# Shaping a nanobody against a DUF1801 protein

A tryptophan stands near the start of a helix in the DUF1801 domain-containing protein of Roseateles sp. DAIF2, followed closely by arginines and a tyrosine. That helix and a nearby loop form our target site.

Target sequence: MKMVLTNATTPDEYIAWHAGGSWQRRYAEALRAVVGEAAPQLHERLRWGHLVYCRDREAKSPVLLIRIEPQRLLFGFWRGQRLRDIEPRLRPGGKYEMATLELREDTPLARETALRMVAGAAGLAN

Starting nanobody: QVQLQESGGGLVQAGGSLRLSCAASGRTFSIYSMGWFRQAPGKEREFVATIYWSSGSTYYTDSVKGRFTISRDNAKNTVYLQMNSLKPDDTAVYYCAAHGASLVNVWSAKFYSYWGQGTQVTVSS

Predicted starting complex, target first:
């Protein structure tokens, strides 16, 4: 997995550095809007090259992430295996029932599905 | 079976304004979003703006933000593109398009099932 190194310190800088005017920028911004609509209580943070959405300001209780990569965008959920009824394309991987949706430029994502995934994730206990 | 009819194109001086309209007819209950794409001579078709039919949420390409406004009239099954502060670079054929699904990635032309025939916008210097 290729990772673009960055000096970004904020979510806006992260997107500007990694996505530019590319489809990843448009998709990342659209997903940020979905998160803000479905779970406005979550705190948006930049951690380890990811946009991480957390229940707390210190990012100790992460819920979901958005990660920009050169050829794809990852929409990952700490309890994502519990969300597979909403989105069967979520791929289990890693610890803690995590699952991730891989998005490319032409990957369709229904808006209502995205809203339900985020709202569902925000309602799950860690 | 959705038909899209554009109107409002024309010739305008730089700094001027135009309003494009796109009326949808047929099985319009299957529309989840509508938007505008444009194609300049020698270039590929590019996304301009879209609006979700139900919520009214909008998306714009960066080069038109603050100058163009997309809006809708659900009763008339019509979307509008108000184009202000027009520049010669805005010269293009403008196409209305409609989605058969409510997608997050509304900027991708390949997902639009219905297209109008296009209306020419020419911005002179």
């Amino acid at each position: 997995m290729k990772m673009v190194l960055t000096n970004a310190t904020t979510p806006d800088e992260y997107i500007a550095w990694h996505a530019g005017g590319s489809w990843q920028r448009r998709y990342a911004e659209a997903l940020r809007a979905v998160v803000g609509e479905a779970a406005p209580q979550l705190h948006e943070r930049l951690r380890w090259g990811h946009l991480v959405y957390c229940r707390d300001r210190e990012a100790k209780s992460p819920v979901l992430l958005i990660r920009i990569e050169p050829q794809r965008l990852l929409f990952g959920f700490w309890r994502g295996q519990r969300l597979r009824d909403i989105e069967p394309r979520l791929r289990p991987g890693g610890k803690y029932e995590m699952a991730t949706l891989e998005l490319r430029e032409d990957t369709p994502l229904a808006r209502e599905t995205a809203l339900r995934m985020v709202a569902g994730a925000a309602g799950l206990a860690n | 079976q959705v038909q899209l009819q554009e109107s409002g194109g024309g010739l305008v001086q730089a700094g001027g304004s135009l309003r494009l309209s796109c009326a949808a007819s047929g099985r319009t209950f299957s529309i989840y979003s509508m938007g505008w794409f444009r194609q300049a001579p020698g270039k590929e078709r590019e996304f301009v703006a879209t609006i979700y039919w139900s919520s009214g949420s909008t998306y714009y390409t960066d080069s038109v933000k603050g100058r163009f406004t997309i809006s809708r009239d659900n009763a008339k099954n019509t979307v509008y593109l108000q184009m202000n502060s027009l520049k010669p670079d805005d010269t293009a054929v403008y196409y209305c398009a409609a989605h058969g699904a409510s997608l997050v990635n509304v900027w991708s032309a390949k997902f639009y099932s219905y297209w109008g025939q296009g209306t020419q916008v020419t911005v002179s210097s």

Every structure and binding effect here is calculated and would need testing in the lab. Numbering runs sequentially along each chain rather than by an antibody scheme. Each variant adds substitutions to the best nanobody so far, called the reference, and is compared with it. The first reference is the starting nanobody, which has no reliable modelled position on the target.

## 1. What does N105Y + W107S do?

This variant adds an aromatic ring to CDR3, the nanobody's third binding loop, and removes another. Neither original residue has known contacts.

Prediction: The pair is expected to hurt. The nanobody still has no dependable placement, so contacts cannot explain why.

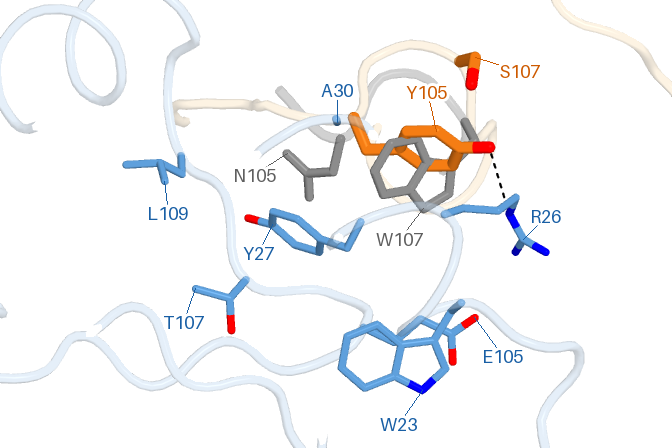
N105Y + W107S near target W23, R26 and Y27, with old side chains gray, new ones orange and target residues blue. Here and below, any dashes link polar atoms that lie close in one sampled model; the description keeps to bonds found in a majority of the models.

## 2. How does S102Q + V104T fare?

In CDR3, a serine lengthens and a valine gives way to polar threonine. Their original partners are unknown.

Prediction: This is expected to hurt. Docking stays uncertain, and the cause is unclear.

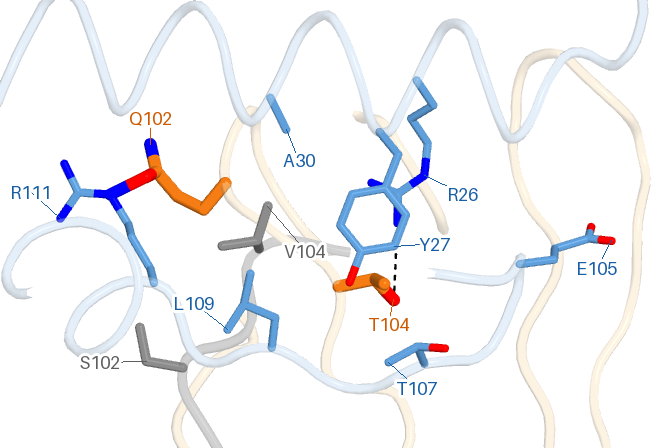
S102Q + V104T near target Y27, L109 and R111.

## 3. What about S57K + V104F?

CDR2 gains a positive charge and CDR3 a bulky ring, again at positions without established contacts.

Prediction: These too are expected to hurt. No trustworthy complex emerges to show why, and the starting nanobody remains the reference.

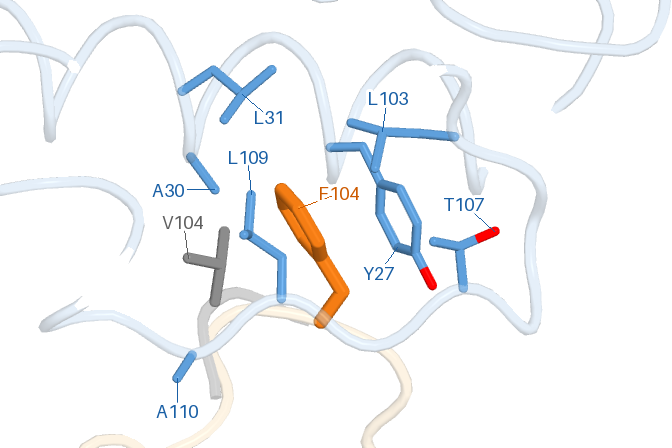
V104F near target Y27, A30 and L31.

## 4. What happens with S102A?

Alanine removes the hydroxyl of binder S102, which has no assigned partner.

Prediction: Little change is expected, and the reference stays. The model does now place the nanobody, with a hydrogen bond between the backbones of binder A102 and target R111.

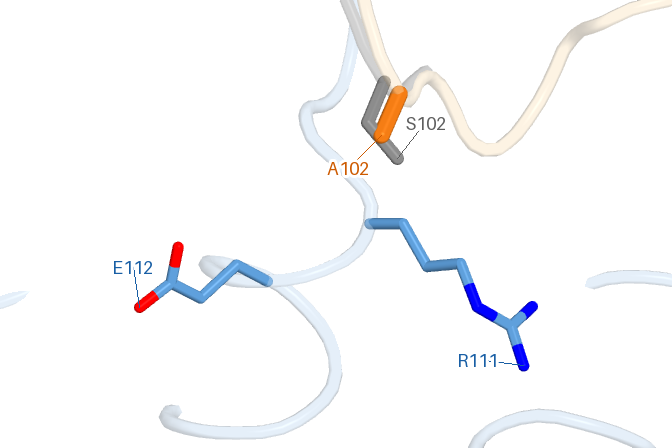
S102A beside target R111 and E112.

## 5. And with S102D?

The same serine now becomes a short, negatively charged aspartate.

Prediction: S102D is expected to help, and it enters the reference. Binder D102 makes the same backbone bond to target R111 as alanine, so that bond alone does not explain the gain. Attraction to the positive arginine is plausible, although no salt bridge appears.

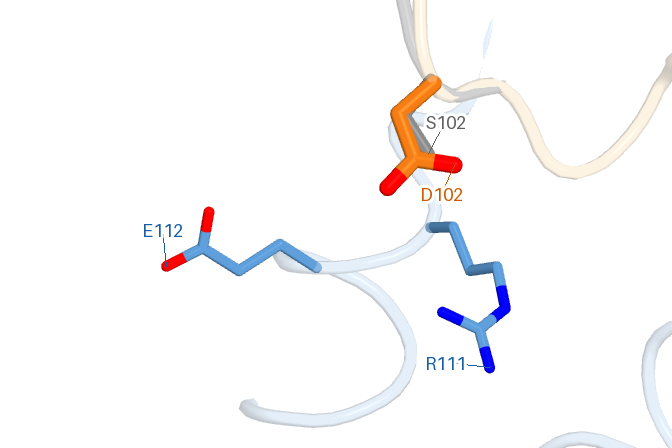
S102D beside target R111 and E112.

## 6. What does L103I change?

Binder L103 rests against target P108 and A110. Isoleucine is the same size but branches closer to the backbone.

Prediction: The effect is expected to be neutral, so leucine stays. Binder I103 meets target L109 instead. Binder W107 gains a hydrogen bond to the backbone of target E105, while binder Y52 leaves target R111. These shifts appear to balance.

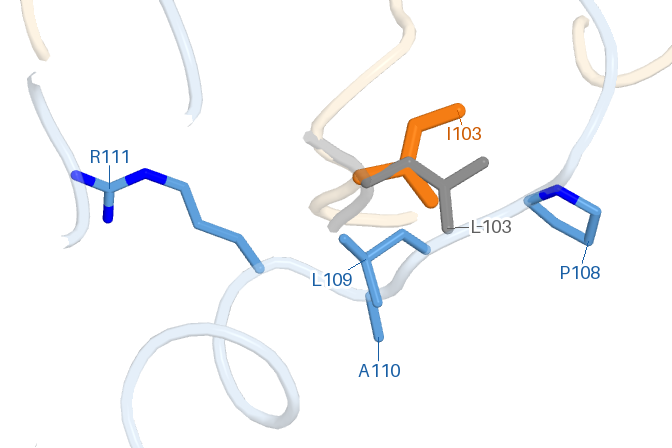
L103I among target P108, L109, A110 and R111.

## 7. How does L103V + N105L fare?

Valine shortens the leucine touching target P108 and A110. Binder N105 lies against target Y27 and hydrogen-bonds to the backbone of target T107.

Prediction: The combination is expected to hurt, and it is dropped. The binding position becomes uncertain. Leucine's side chain cannot form hydrogen bonds, but either substitution could be responsible.

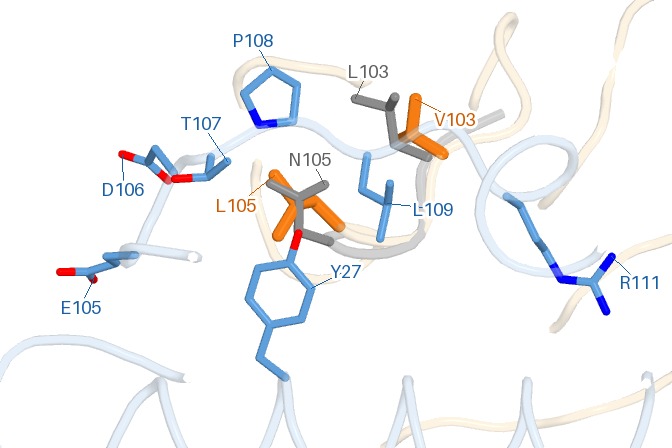
L103V + N105L near target Y27, T107 and P108.

## 8. What comes of D102Y + V104D?

Binder D102 bonds to the backbone of target R111. Binder V104 nestles among target Y27, A30, L109 and R111, sharing a backbone hydrogen bond with L109.

Prediction: This is expected to hurt badly, with no credible complex left. Putting a charge among largely nonpolar neighbours is probably costly, and losing the helpful aspartate at 102 may add to the damage.

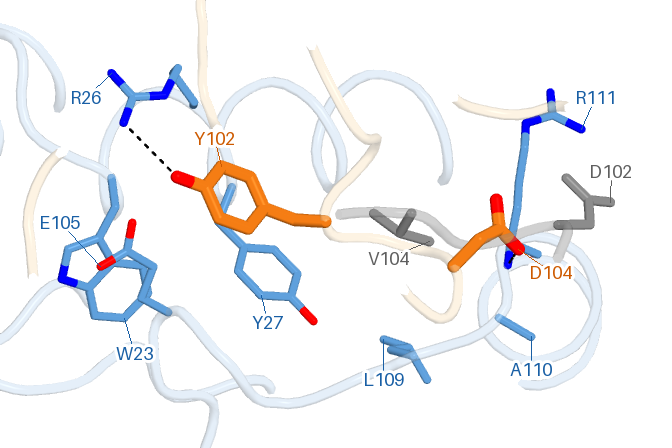
D102Y + V104D near target Y27, L109 and R111.

## 9. What does H99L + N105Y do?

Binder H99, at the base of CDR3, has no lasting contact with the target. Binder N105 still touches target Y27 and the backbone of target T107.

Prediction: The pair is expected to help greatly, and both join the reference. Binder Y105 lies against target R26, Y27 and E105. Binder V104 now reaches target L31 and V34, and binder F111 meets target T107. Meanwhile, binder Y52 loses target R111, and binder W107 loses target Y27 and A30.

The tyrosine's broad ring plausibly suits its arginine and aromatic neighbours, while L99, still away from the target, might shape the loop. Neither can take sole credit. N105Y also appeared in the unfavorable variant 1, so its context seems to matter.

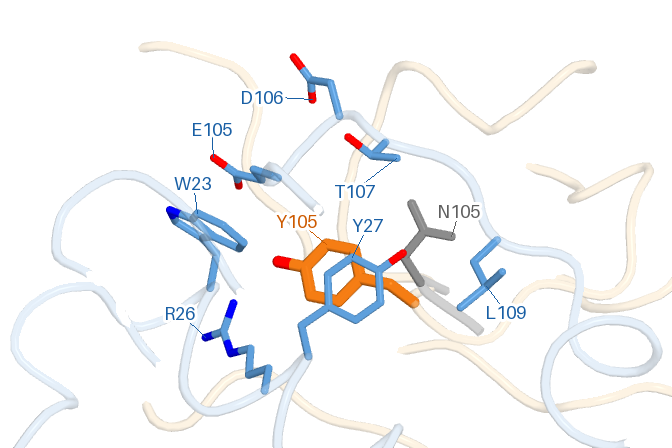
N105Y near target R26, Y27 and E105.

## 10. What about G100A + A109P?

Both substitutions restrict the CDR3 backbone, at residues that have no consistent target partner.

Prediction: No real difference is expected, and neither is kept. The new residues also stay clear of the interface, and the loop seems to tolerate them.

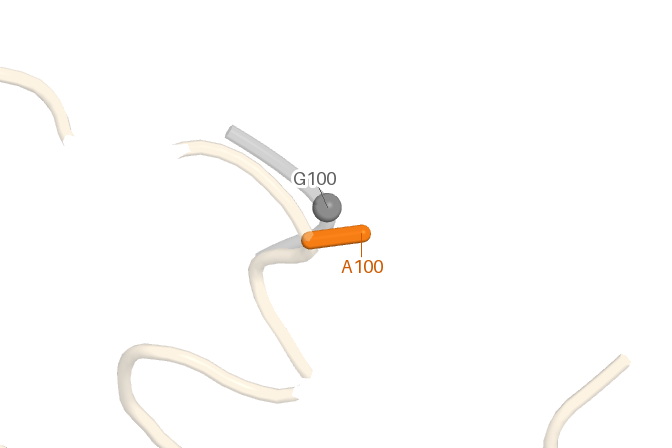
G100A, with no target residue close enough to draw.

## 11. What happens with V104S + W107V?

Binder V104 now fills a pocket formed by target Y27, A30, L31, V34, L109 and R111. Binder W107 leans on target R26. Both side chains shrink.

Prediction: The variant is expected to hurt severely, and its placement is no longer reliable. Small, polar serine probably fills the greasy pocket poorly, though its effect is not isolated.

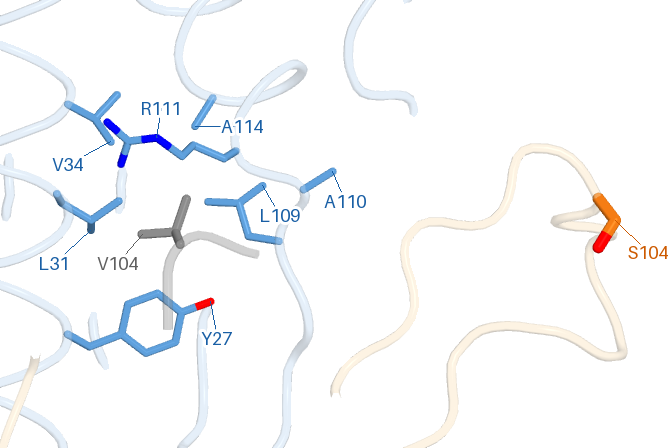
V104S, laid onto the reference's pose, near target Y27, L31, V34 and L109.

## 12. What does L103I do in this setting?

In the current reference, binder L103 touches only target P108.

Prediction: L103I is again expected to neither help nor hurt, so leucine remains. Isoleucine shifts to target L109 and binder W107 regains target A30, but binder V104 loses target L31 and V34. This looks like an even trade.

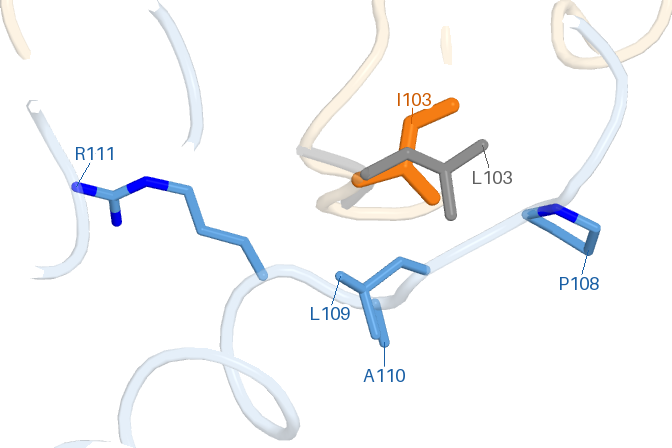
L103I beside target P108 and L109.

## 13. How does F111K fare?

Binder F111 covers target D106, T107 and P108. Lysine replaces its flat ring with a flexible, positive chain.

Prediction: This single substitution is expected to hurt greatly. K111 only grazes target D106. Binder L103 loses target P108 and binder V104 loses target V34, although binder Y52 and W107 pick up target R111 and A30, respectively. The ring likely braces the nanobody against the target loop, a job that a charge near D106 cannot do.

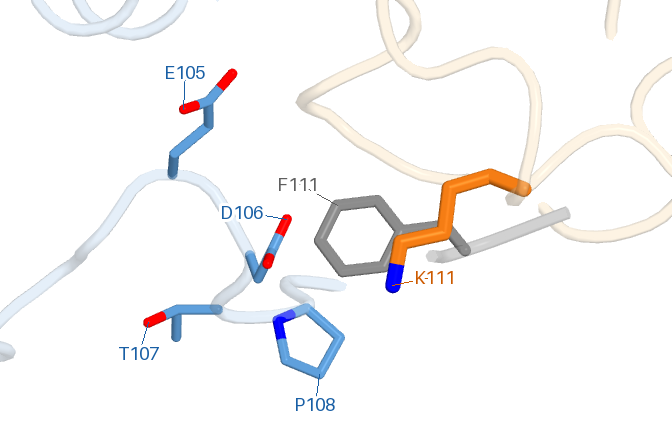
F111K near target D106, T107 and P108.

## 14. What comes of D102Y + F111S?

Binder D102 both touches target R111 and bonds to its backbone, while binder F111 spans target D106 through P108.

Prediction: Together these are expected to hurt badly. The model can no longer settle on a position. Removing the phenylalanine ring is a likely cause, given variant 13, though D102Y may contribute.

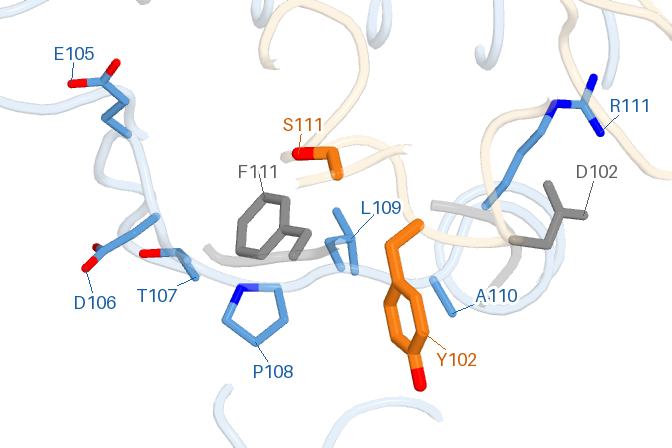
D102Y + F111S near target D106, T107, P108 and R111.

## 15. What does L103V + V104I change?

The binder leucine touching target P108 loses a carbon, and the valine in the target pocket gains one.

Prediction: The variant is expected to bind about as well as the reference, which stays. Binder V103 moves to target L109, and binder I104 preserves all of valine's contacts. The pocket apparently accepts either branched, nonpolar residue.

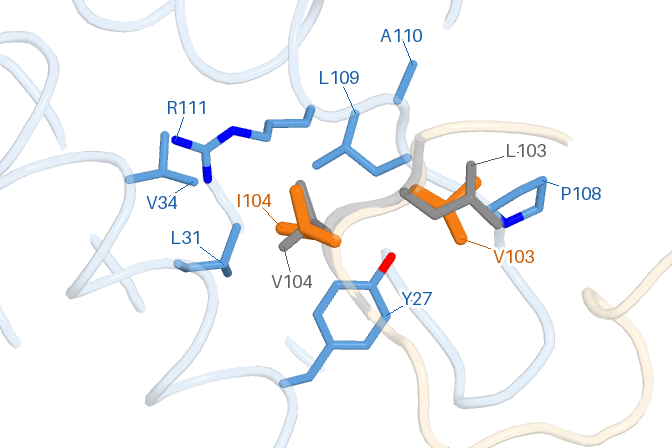
L103V + V104I near target Y27, L31, V34 and L109.

## 16. And V104I + S108R?

Alongside the same pocket substitution, arginine replaces binder S108, which hydrogen-bonds to target D106.

Prediction: No net effect is expected, and neither is carried forward. Binder I104 again keeps the pocket contacts. Binder R108 forms a salt bridge with target E105, perhaps just compensating for the lost hydrogen bond.

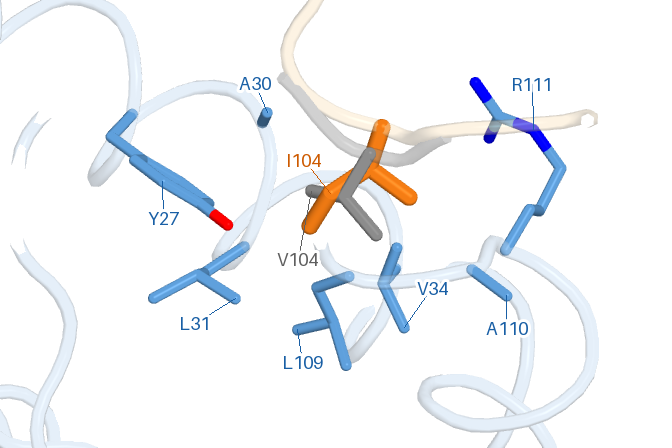
V104I among target Y27, A30, L31, V34 and L109.

## 17. What does G100A + W107G do?

Binder G100 has no regular target contact. Binder W107 rests on target R26, and glycine removes its side chain entirely.

Prediction: The pair is expected to help, and it becomes the reference. Binder A100 stays off the target, G107 just brushes target E105, and binder Y105 loses its contact with E105. The contacts do not explain the gain. Glycine may ease a turn in CDR3, but neither substitution is tested alone.

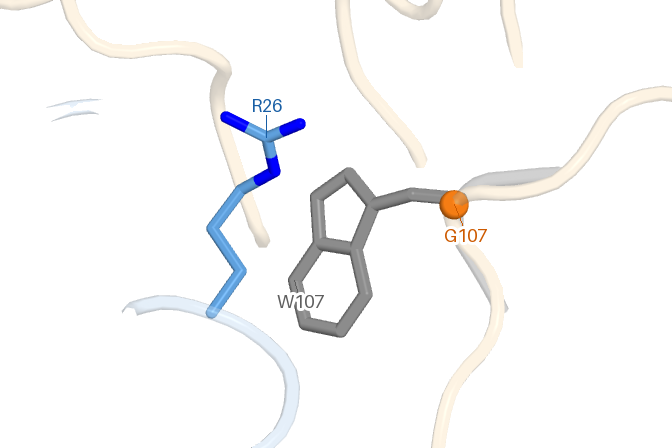
W107G near target R26.

## 18. How does L103K + Y105E fare?

Charges replace binder L103, which touches target P108, and binder Y105, which lies against target R26 and Y27.

Prediction: The result is expected to hurt greatly, so the reference stands. Binder E105 keeps both neighbours and forms a salt bridge with target R26, but binder K103 only skims target P108 through R111. Binder D102 trades its backbone-to-backbone bond for other hydrogen bonds to the backbone of target R111 and E112, and binder K110 loses its packing against target D106. The new polar contacts probably cannot replace the leucine and tyrosine surfaces.

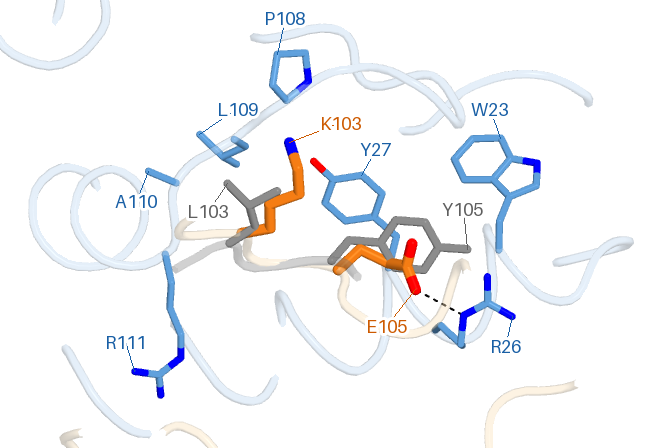
L103K + Y105E near target R26, Y27, P108 and L109.

## What this target wants from a binder

The best design is variant 17, carrying H99L + G100A + S102D + N105Y + W107G. It has a confidently modelled interface and is predicted to bind far better than the start.

Final nanobody: QVQLQESGGGLVQAGGSLRLSCAASGRTFSIYSMGWFRQAPGKEREFVATIYWSSGSTYYTDSVKGRFTISRDNAKNTVYLQMNSLKPDDTAVYYCAALAADLVYVGSAKFYSYWGQGTQVTVSS

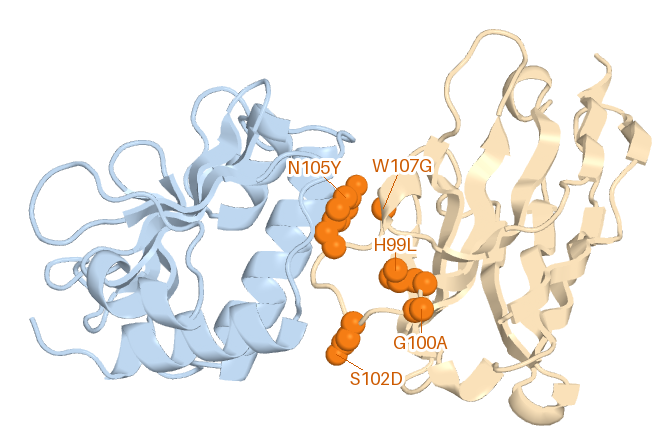
The final complex, with the target pale blue, the binder pale orange and side chains that differ from the start as orange spheres.

The predictions favor a CDR3 with valine or isoleucine at 104, seated among target Y27, A30, L31 and V34 and bonded to the backbone of target L109. They favor aspartate at binder 102 beside target R111, tyrosine at 105 against target R26 and Y27, and phenylalanine at 111 over target D106 through P108. Binder 103 accepts leucine, isoleucine or valine, and 107 needs no large side chain.

Around this core, binder Y59 touches target R26, while binder D62 and K110 form salt bridges with target R25 and D106, respectively. None of these positions is varied, so their importance is untested.

The predictions argue against losing the ring at binder 111. On evidence from paired substitutions, they also disfavor polar or charged residues at 104 and charging 103 and 105 together. At this site, a new salt bridge appears to be a poor exchange for well-fitted nonpolar or aromatic contact.